# Mutating a minibinder against a Streptomyces peptidase

Our target is a peptidase from Streptomyces: MATEEITPESTPTAASELLVEPLGEAVTTAAEATKLYPIAPGVELHVRSGPGVNYSIVKTLRAGSSVPIICQRSGDTVSGYYGTSKIWDCIGNAQFVSDAYVKTGSDGYVAPRCS

We start from this 68-residue minibinder: MREYSYEEVIRIAMSYNDRKLLRILKRIYRINKNEEVRRFIAAMIEWLIDINADADDDGDDDGDYYYA

Here is the predicted structure of the unmutated complex.
């Protein structure tokens, strides 16, 4: 009689994308950071020099724009089109937008933390 | 010029203004062979071309709200 020694099958298949969070932070990879994300439809979005609404506005994105996400960090809480979030997306040197207006398809992090 | 890792490209992207960064990334893209890094650089290049083409347009609009 064989002992039960058989390990539970871990199924590392694509159907296990929810498993991107079982170990916690392993989900945020460069692959998720390699695309442009659209901003909320019909809005003009301020780009700030830091992760908050009191940082200087360095430019404004036109409706229909899409942005890269270089890295993400927490900052001021913003209630926006996609919900309430404290996540800010770095889109360039000293350039941040509130994740509450960026369509990442996730309410969490999709890119590395800035620090 | 050598190949750069994803982390090195992130550091470069946070070190230079948009116009200089565009020139640097185009050179890195030609040399780098890692597909994941190339995809990130390509996304950045597409973005930088778009915003640099509009750099002289401050977009002072009437009907749109400015958000966060």
């Amino acid at each position: 009689m064989a002992t039960e020694e058989i390990t539970p099958e871990s199924t590392p298949t694509a159907a296990s994308e929810l498993l991107v969070e079982p170990l916690g932070e392993a989900v945020t990879t460069a692959a998720e950071a390699t695309k442009l994300y659209p901003i909320a439809p019909g809005v003009e979005l301020h780009v700030r020099s830091g992760p908050g609404v009191n940082y200087s506005i360095v430019k404004t994105l036109r409706a229909g724009s899409s942005v890269p996400i270089i890295c993400q960090r927490s900052g001021d809480t913003v209630s926006g089109y996609y919900g309430t979030s404290k996540i800010w997306d770095c889109i360039g040197n000293a350039q941040f937008v509130s994740d509450a207006y960026v369509k990442t398809g996730s309410d969490g992090y999709v890119a590395p933390r800035c620090s | 010029m050598r190949e750069y890792s994803y982390e090195e490209v992130i550091r470069i992207a946070m070190s230079y203004n948009d116009r200089k960064l565009l020139r640097i990334l185009k050179r890195i893209y030609r040399i780098n062979k890692n597909e994941e890094v190339r995809r990130f650089i390509a996304a950045m290049i597409e973005w930088l071309i778009d915003i640099n083409a509009d750099a002289d347009d401050d977009g002072d609009d009437d009907g749109d709200y400015y958000y966060a």

Nothing here is measured at the bench; the structures and all effects on binding are computed predictions.

## Step 1: p.Asp18Gln

We begin in the binder's second helix, where Asp18 forms a salt bridge with target Lys59 and a hydrogen bond with target Gln95. In simulations of the complex, p.Asp18Gln is predicted to bind far less favorably than the starting design. No reliable pose emerges, but glutamine is neutral, so losing the charge pair probably matters.

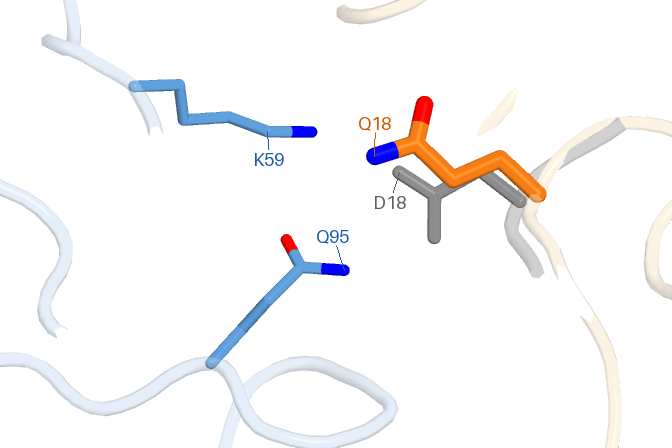
p.Asp18Gln beside target Lys59 and Gln95, with the old side chain gray, the new one orange and target residues blue. The close-ups each come from a single predicted structure, whose polar contacts are dashed; the description keeps to bonds found in a majority of the models.

## Step 2: p.Phe40Tyr

Back on the starting design, third-helix Phe40 rests against target Ile70. The p.Phe40Tyr variant's predicted engagement fades sharply. Its placement is uncertain, though we can suspect that this greasy contact has no room or partner for a hydroxyl.

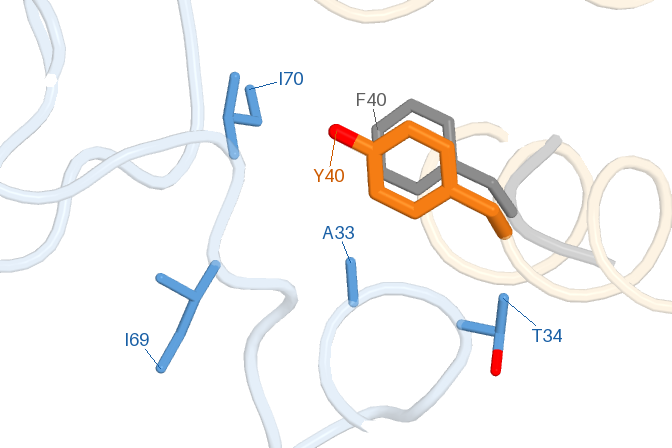
p.Phe40Tyr near target Thr34 and Ile70.

## Step 3: p.Ala13Leu/p.Ser15Arg

In the binder's first helix, Ala13 also meets target Ile70, while Ser15 grazes target Asn93. With both mutations in place, predicted binding is much weaker than for the best design so far. Leucine may crowd a snug spot, but we cannot separate its effect from arginine's.

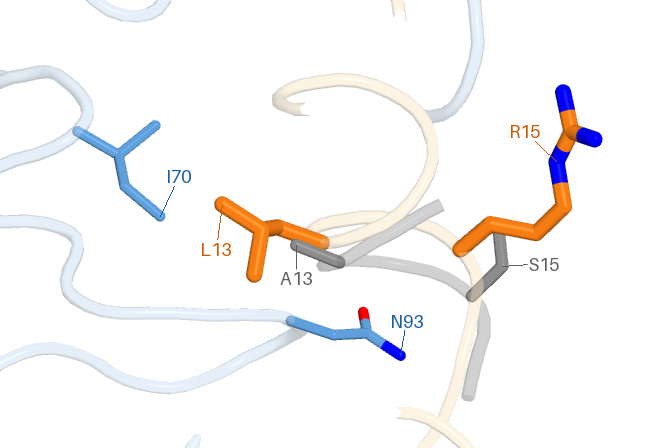
p.Ala13Leu/p.Ser15Arg with target Ile70 and Asn93.

## Step 4: p.Tyr16Asn/p.Phe40Ser/p.Met44Trp

The binder's loop residue Tyr16 brushes target Asn93. Its Phe40 and Met44 cover target Ile70, with Met44 also reaching target Pro68. Our computational screen predicts that this trio greatly weakens binding, and offers no dependable pose. Serine could leave a hollow, and tryptophan could overfill the space next door.

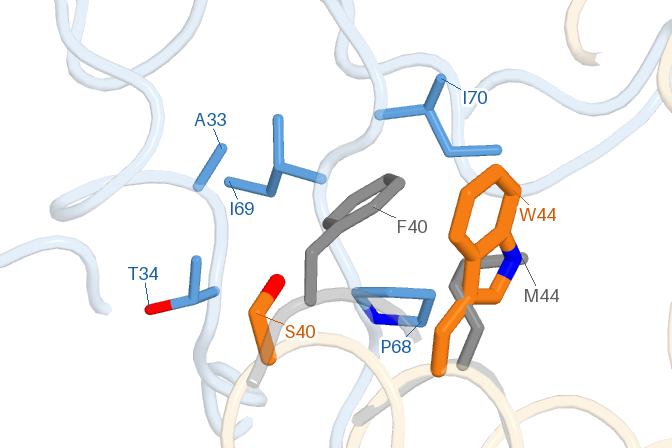
p.Phe40Ser/p.Met44Trp overlaid near target Pro68 and Ile70.

## Step 5: p.Met14Thr/p.Trp47Val/p.Tyr66Gln

Binder Met14 lies against target Cys71 and Cys90. Binder Trp47 nestles among target Leu61, Val67, Pro68 and Ile91, hydrogen-bonding to Ile91's backbone. In the binder's tail, Tyr66 contacts target Glu44, His46 and Thr60. Through these mutations, predicted affinity falls steeply. All three side chains shrink, so lost packing is plausible, though we have no trustworthy structure to check.

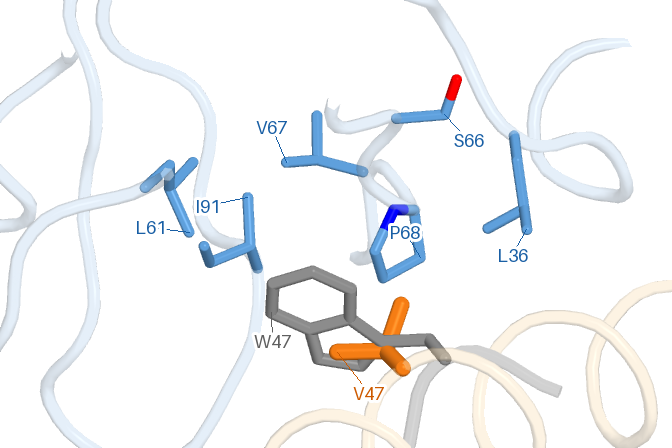
p.Trp47Val overlaid among target Leu61, Val67, Pro68 and Ile91.

## Step 6: p.Tyr6Val/p.Phe40Leu

Binder Tyr6 leans on target Pro112, as binder Phe40 does on target Ile70. It is p.Tyr6Val/p.Phe40Leu that we assess here, and its computed binding is far weaker than that of the best design so far. Both replacements are hydrophobic, which suggests that reach or ring shape matters at one site at least.

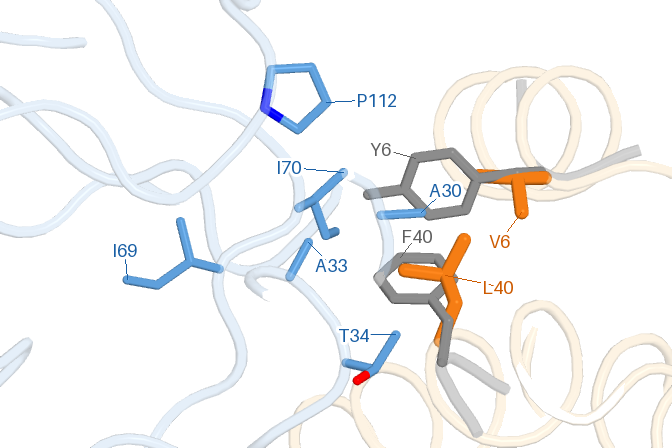
p.Tyr6Val/p.Phe40Leu overlaid near target Ile70 and Pro112.

## Step 7: p.Ile10Met/p.Glu36Gln/p.Asp54Glu

On the binder, Ile10 touches target Ile70 and Pro112, Glu36 has no lasting partner, and Asp54 skims target Arg62. In simulations, this variant is expected to bind far less favorably, with no settled pose. These mutations look mild, but flexible methionine may fill branched isoleucine's niche poorly.

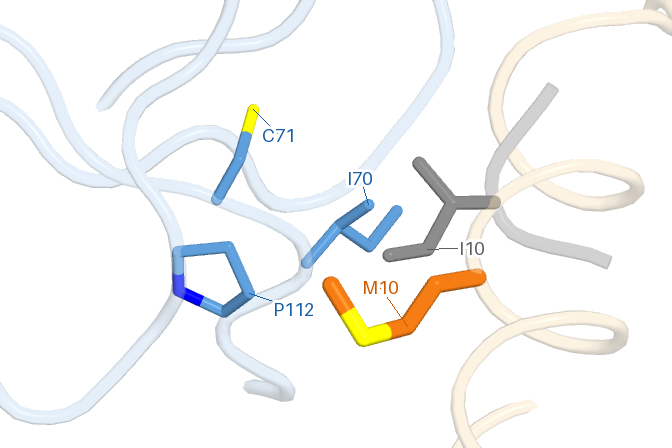
p.Ile10Met with target Ile70, Cys71 and Pro112.

## Step 8: p.Met14Ala/p.Tyr16Arg/p.Glu46Ser

Recall that binder Met14 covers the target's Cys71 and Cys90, while binder Tyr16 hardly reaches target Asn93. Binder Glu46 lies along target Leu36. This variant's modelled engagement drops steeply. Shortening positions 14 and 46 could strip away packing surface, although the arginine may contribute too.

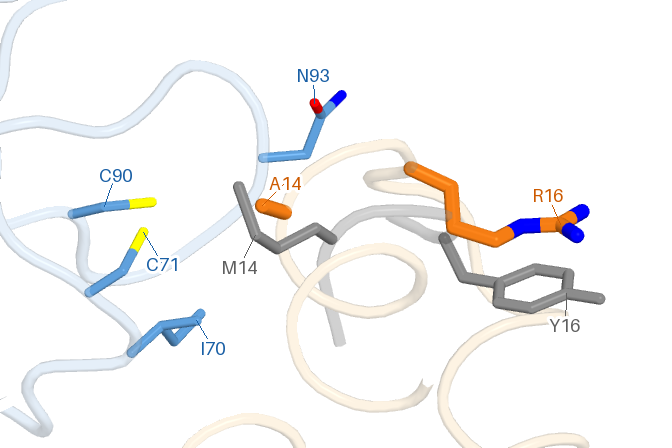
p.Met14Ala/p.Tyr16Arg near target Cys71, Cys90 and Asn93.

## Step 9: p.Ala43Tyr/p.Trp47Ile/p.Tyr67Trp

Binder Ala43 sits against target Lys35 and Leu36, and binder Trp47 occupies the patch around target Val67. The tail's Tyr67 touches target Val43 and Tyr101, pairing its backbone with target Glu44 and His46. With these mutations in place, modelled binding is much weaker. We get no credible pose; crowding at 43 and losing the ring at 47 are both candidate causes.

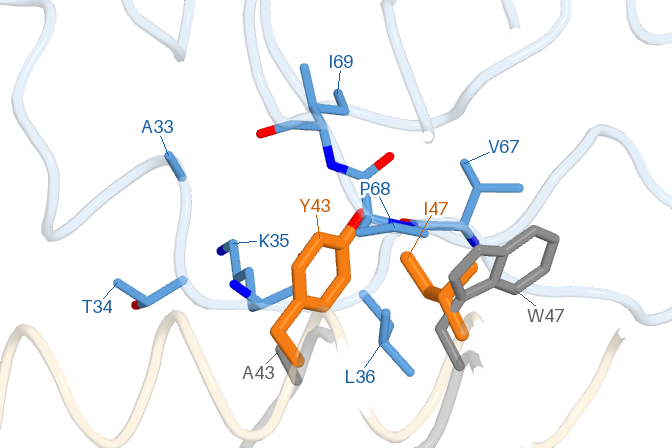
p.Ala43Tyr/p.Trp47Ile overlaid near target Lys35, Leu36 and Pro68.

## Step 10: p.Ala13Val/p.Glu46Ala

We return to binder Ala13 and Glu46, which contact target Ile70 and Leu36 respectively. Our screen predicts that p.Ala13Val/p.Glu46Ala weakens binding severely. Valine is bulkier than alanine and less suited to a helix, while trimming Glu46 may uncover Leu36. Either could be responsible.

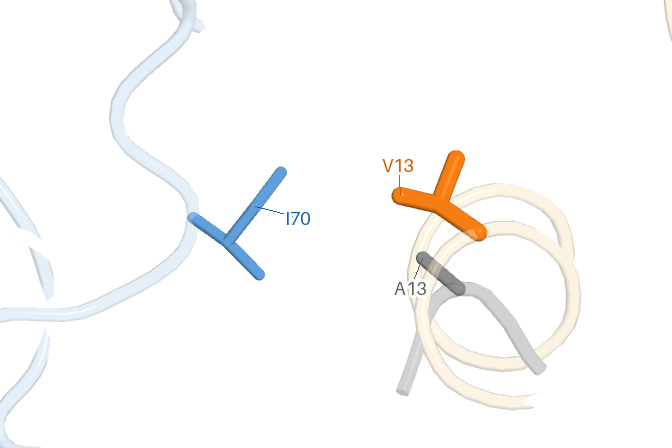
p.Ala13Val beside target Ile70.

## Step 11: p.Arg39Met/p.Phe40Glu/p.Asp61Glu

In the binder, Arg39 just reaches target Thr34, Phe40 covers target Ile70, and Asp61 makes no persistent contact. We modify all three, and expected affinity plunges. The geometry is unresolved, but a charge against hydrophobic Ile70 would probably be costly.

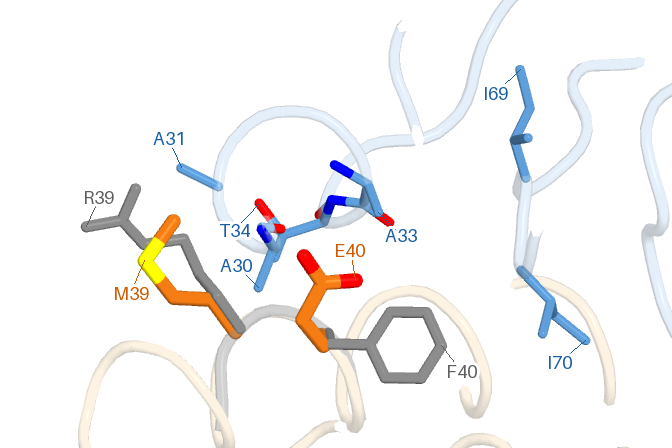
p.Arg39Met/p.Phe40Glu overlaid near target Ala33, Thr34 and Ile70.

## Step 12: p.Glu46Asp/p.Asp64Arg/p.Tyr66Asp

Binder Glu46 meets target Leu36. In the tail, Asp64 grazes target Gly42 and Glu44, and Tyr66 rests on target Glu44, His46 and Thr60. When we assess this variant, its predicted binding is far weaker. Aspartate at 66 might repel target Glu44, but without a firm pose that remains a guess.

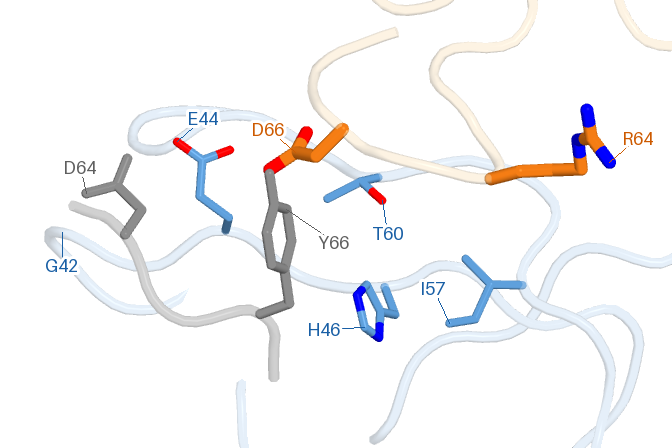
p.Asp64Arg/p.Tyr66Asp overlaid near target Glu44, His46 and Thr60.

## Step 13: p.Met44Ile/p.Tyr67Leu

Binder Met44 spans target Pro68 and Ile70. Binder Tyr67 holds the tail against target Val43 and Tyr101, with backbone hydrogen bonds to target Glu44 and His46. In simulations, p.Met44Ile/p.Tyr67Leu is predicted to bind more favorably than the best design so far, so we carry both forward.

The binder shifts on the target. Its Ile44 keeps only target Ile70, its Leu67 has no stable contact, and its Ile10 gains target Cys71. Perhaps the helices seat better, but these contacts do not readily explain the gain, and neither mutation can take sole credit.

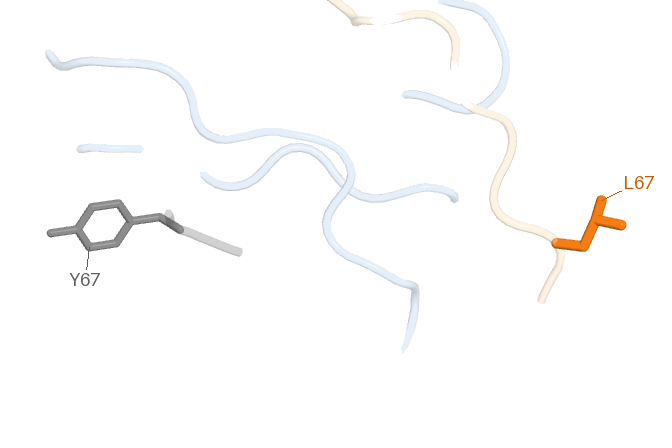
p.Tyr67Leu in the new pose, with no target residue close enough to draw.

## Step 14: p.Ser15Thr/p.Arg39Glu/p.Phe40Val

In our updated binder, Ser15 still brushes target Asn93. Binder Arg39 and Phe40 make backbone hydrogen bonds to target Thr34, and Phe40 presses on target Thr34 and Ile70. This variant's engagement is expected to fade dramatically, and no clear pose remains. The charge reversal may hurt, as may removing the ring at 40.

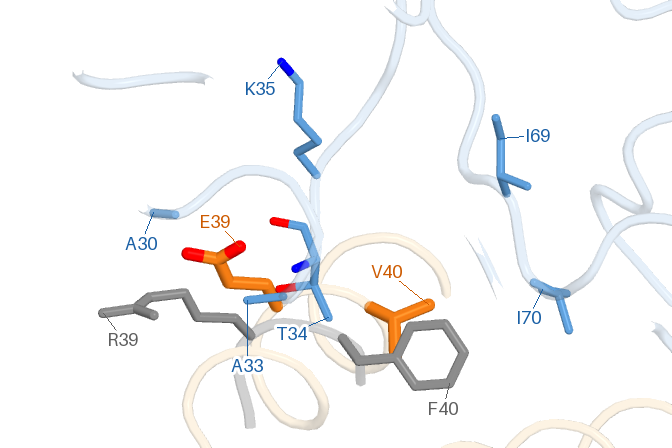
p.Arg39Glu/p.Phe40Val overlaid near target Thr34 and Ile70.

## Step 15: p.Ile10Trp

Binder Ile10 now fits among target Ile70, Cys71 and Pro112. With p.Ile10Trp in place, predicted binding is much weaker than for the best design so far. The new contacts are uncertain. Together with the earlier methionine variant, this suggests a niche for a compact, branched side chain.

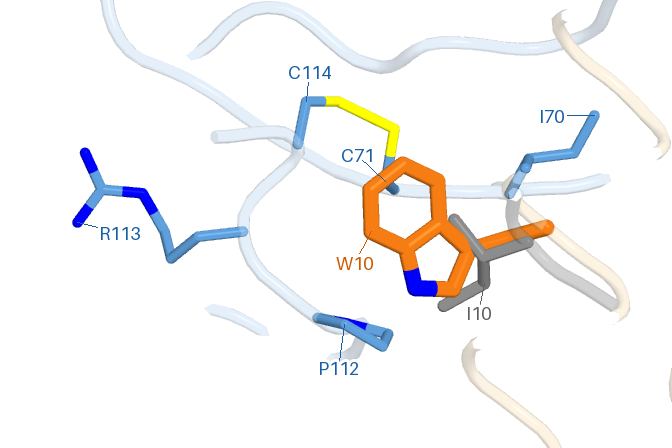
p.Ile10Trp near target Ile70, Cys71, Pro112 and Cys114.

## Step 16: p.Ser15Thr/p.Ala43Ser/p.Ala68Gly

On the binder, Ser15 skims target Asn93, Ala43 meets target Lys35 and Leu36, and terminal Ala68 has no regular partner. Our screen predicts that these mutations strengthen binding, and we keep all three.

Thr15's backbone now hydrogen-bonds to target Asn93. Ser43 sits against target Thr34 and Lys35, hydrogen-bonding to the latter's backbone. Gly68 stays free, and binder Arg39 picks up target Ala33. Serine adds a hydroxyl with little bulk, and the new bonds plausibly help, but we cannot apportion the benefit.

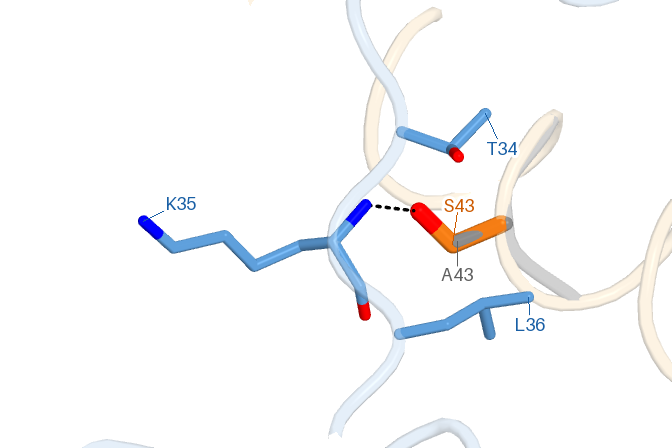
p.Ala43Ser beside target Thr34, Lys35 and Leu36.

## Step 17: p.Asp18Ser/p.Tyr29Glu/p.Ile45Met

Binder Asp18 currently hydrogen-bonds to target Gln95, while binder Tyr29 and Ile45 have no consistent target contact. Through these mutations, computed affinity falls a long way. None of the new residues holds on to the target. Losing Asp18 echoes our first step, though the other two mutations might disturb the binder's own helices.

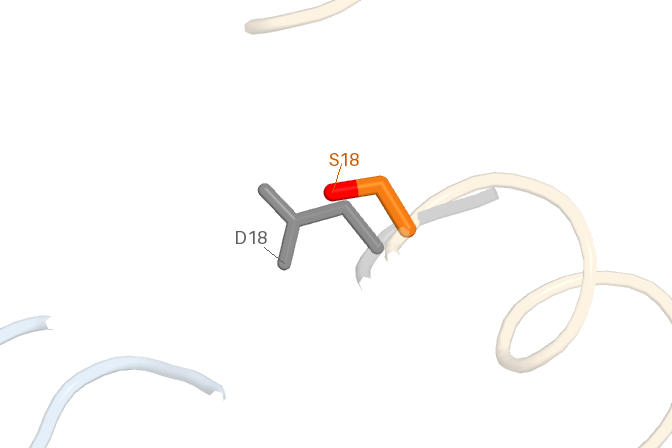
p.Asp18Ser, with no target residue near enough to show.

## Step 18: p.Trp47Phe

Binder Trp47 contacts target Leu61, Ser66, Val67, Pro68 and Ile91, and donates a hydrogen bond to Ile91's backbone. It is p.Trp47Phe alone that we assess, and its predicted binding is far stronger than that of the best design so far. We keep it.

Phe47 gives up Ser66 and the hydrogen bond but retains the hydrophobic partners. The smaller ring probably fits this patch better. Valine and isoleucine may have offered too little surface, although both came with other mutations.

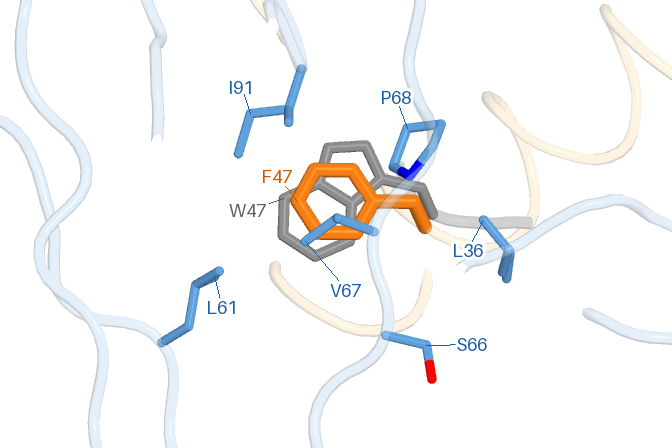
p.Trp47Phe among target Leu61, Val67, Pro68 and Ile91.

## Step 19: p.Glu35Arg

Glu35, in the binder's third helix, has no sustained contact with the target. In simulations, p.Glu35Arg is predicted to bind about as favorably as the best design so far, so we retain glutamate. Arginine finds no steady partner either, which probably explains why reversing the charge matters little.

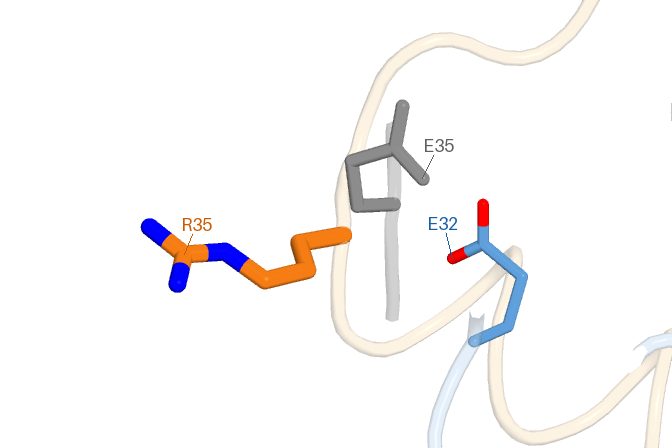
p.Glu35Arg near target Glu32.

## The resulting design

Our best design overall carries p.Ser15Thr/p.Ala43Ser/p.Met44Ile/p.Trp47Phe/p.Tyr67Leu/p.Ala68Gly. It is predicted to bind far better than the start, with a confidently modelled interface.

Here is its sequence: MREYSYEEVIRIAMTYNDRKLLRILKRIYRINKNEEVRRFIASIIEFLIDINADADDDGDDDGDYYLG

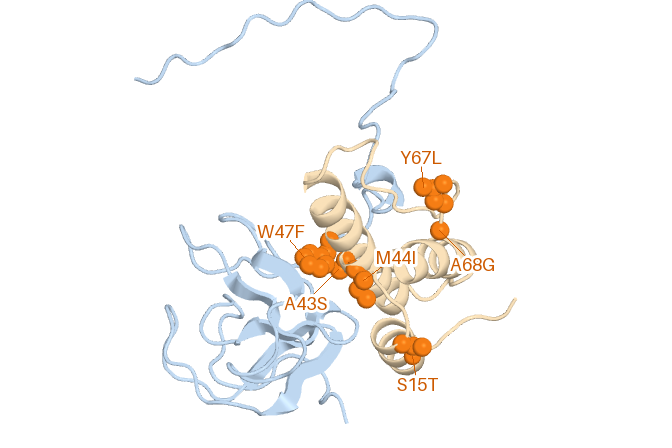
The final complex, with the target pale blue, the binder pale orange and mutated side chains as orange spheres.

## What this target wants

The predictions favor a closely fitted hydrophobic cover over target Ile70, built from the binder's branched Ile10 and Ile44, small Ala13 and aromatic Phe40. Alongside, binder Tyr6 meets target Pro112, and binder Met14 meets target Cys71 and Cys90. Our clearest lesson is at binder position 47, where phenylalanine is preferred to tryptophan against target Leu61, Val67, Pro68 and Ile91, even at the price of a hydrogen bond.

Around that core, the predictions favor aspartate at binder position 18, facing target Lys59 and Gln95, and a small residue at 43, beside target Lys35. In the final model, binder Arg39 and Glu46 hold the target stretch from Ala33 to Leu36, the backbone at binder positions 13 and 15 bonds to target Asn93, and binder Asp54 pairs with target Arg62. The tail's original contacts appear dispensable in this pose.

So what should we avoid? The predictions argue most directly against neutralizing binder Asp18, adding a hydroxyl to Phe40 or putting tryptophan at 10. Less directly, since those mutations came in groups, they discourage bulk at binder positions 13 and 43, shorter side chains at 14 and 46, and losing the rings at 40 and 47.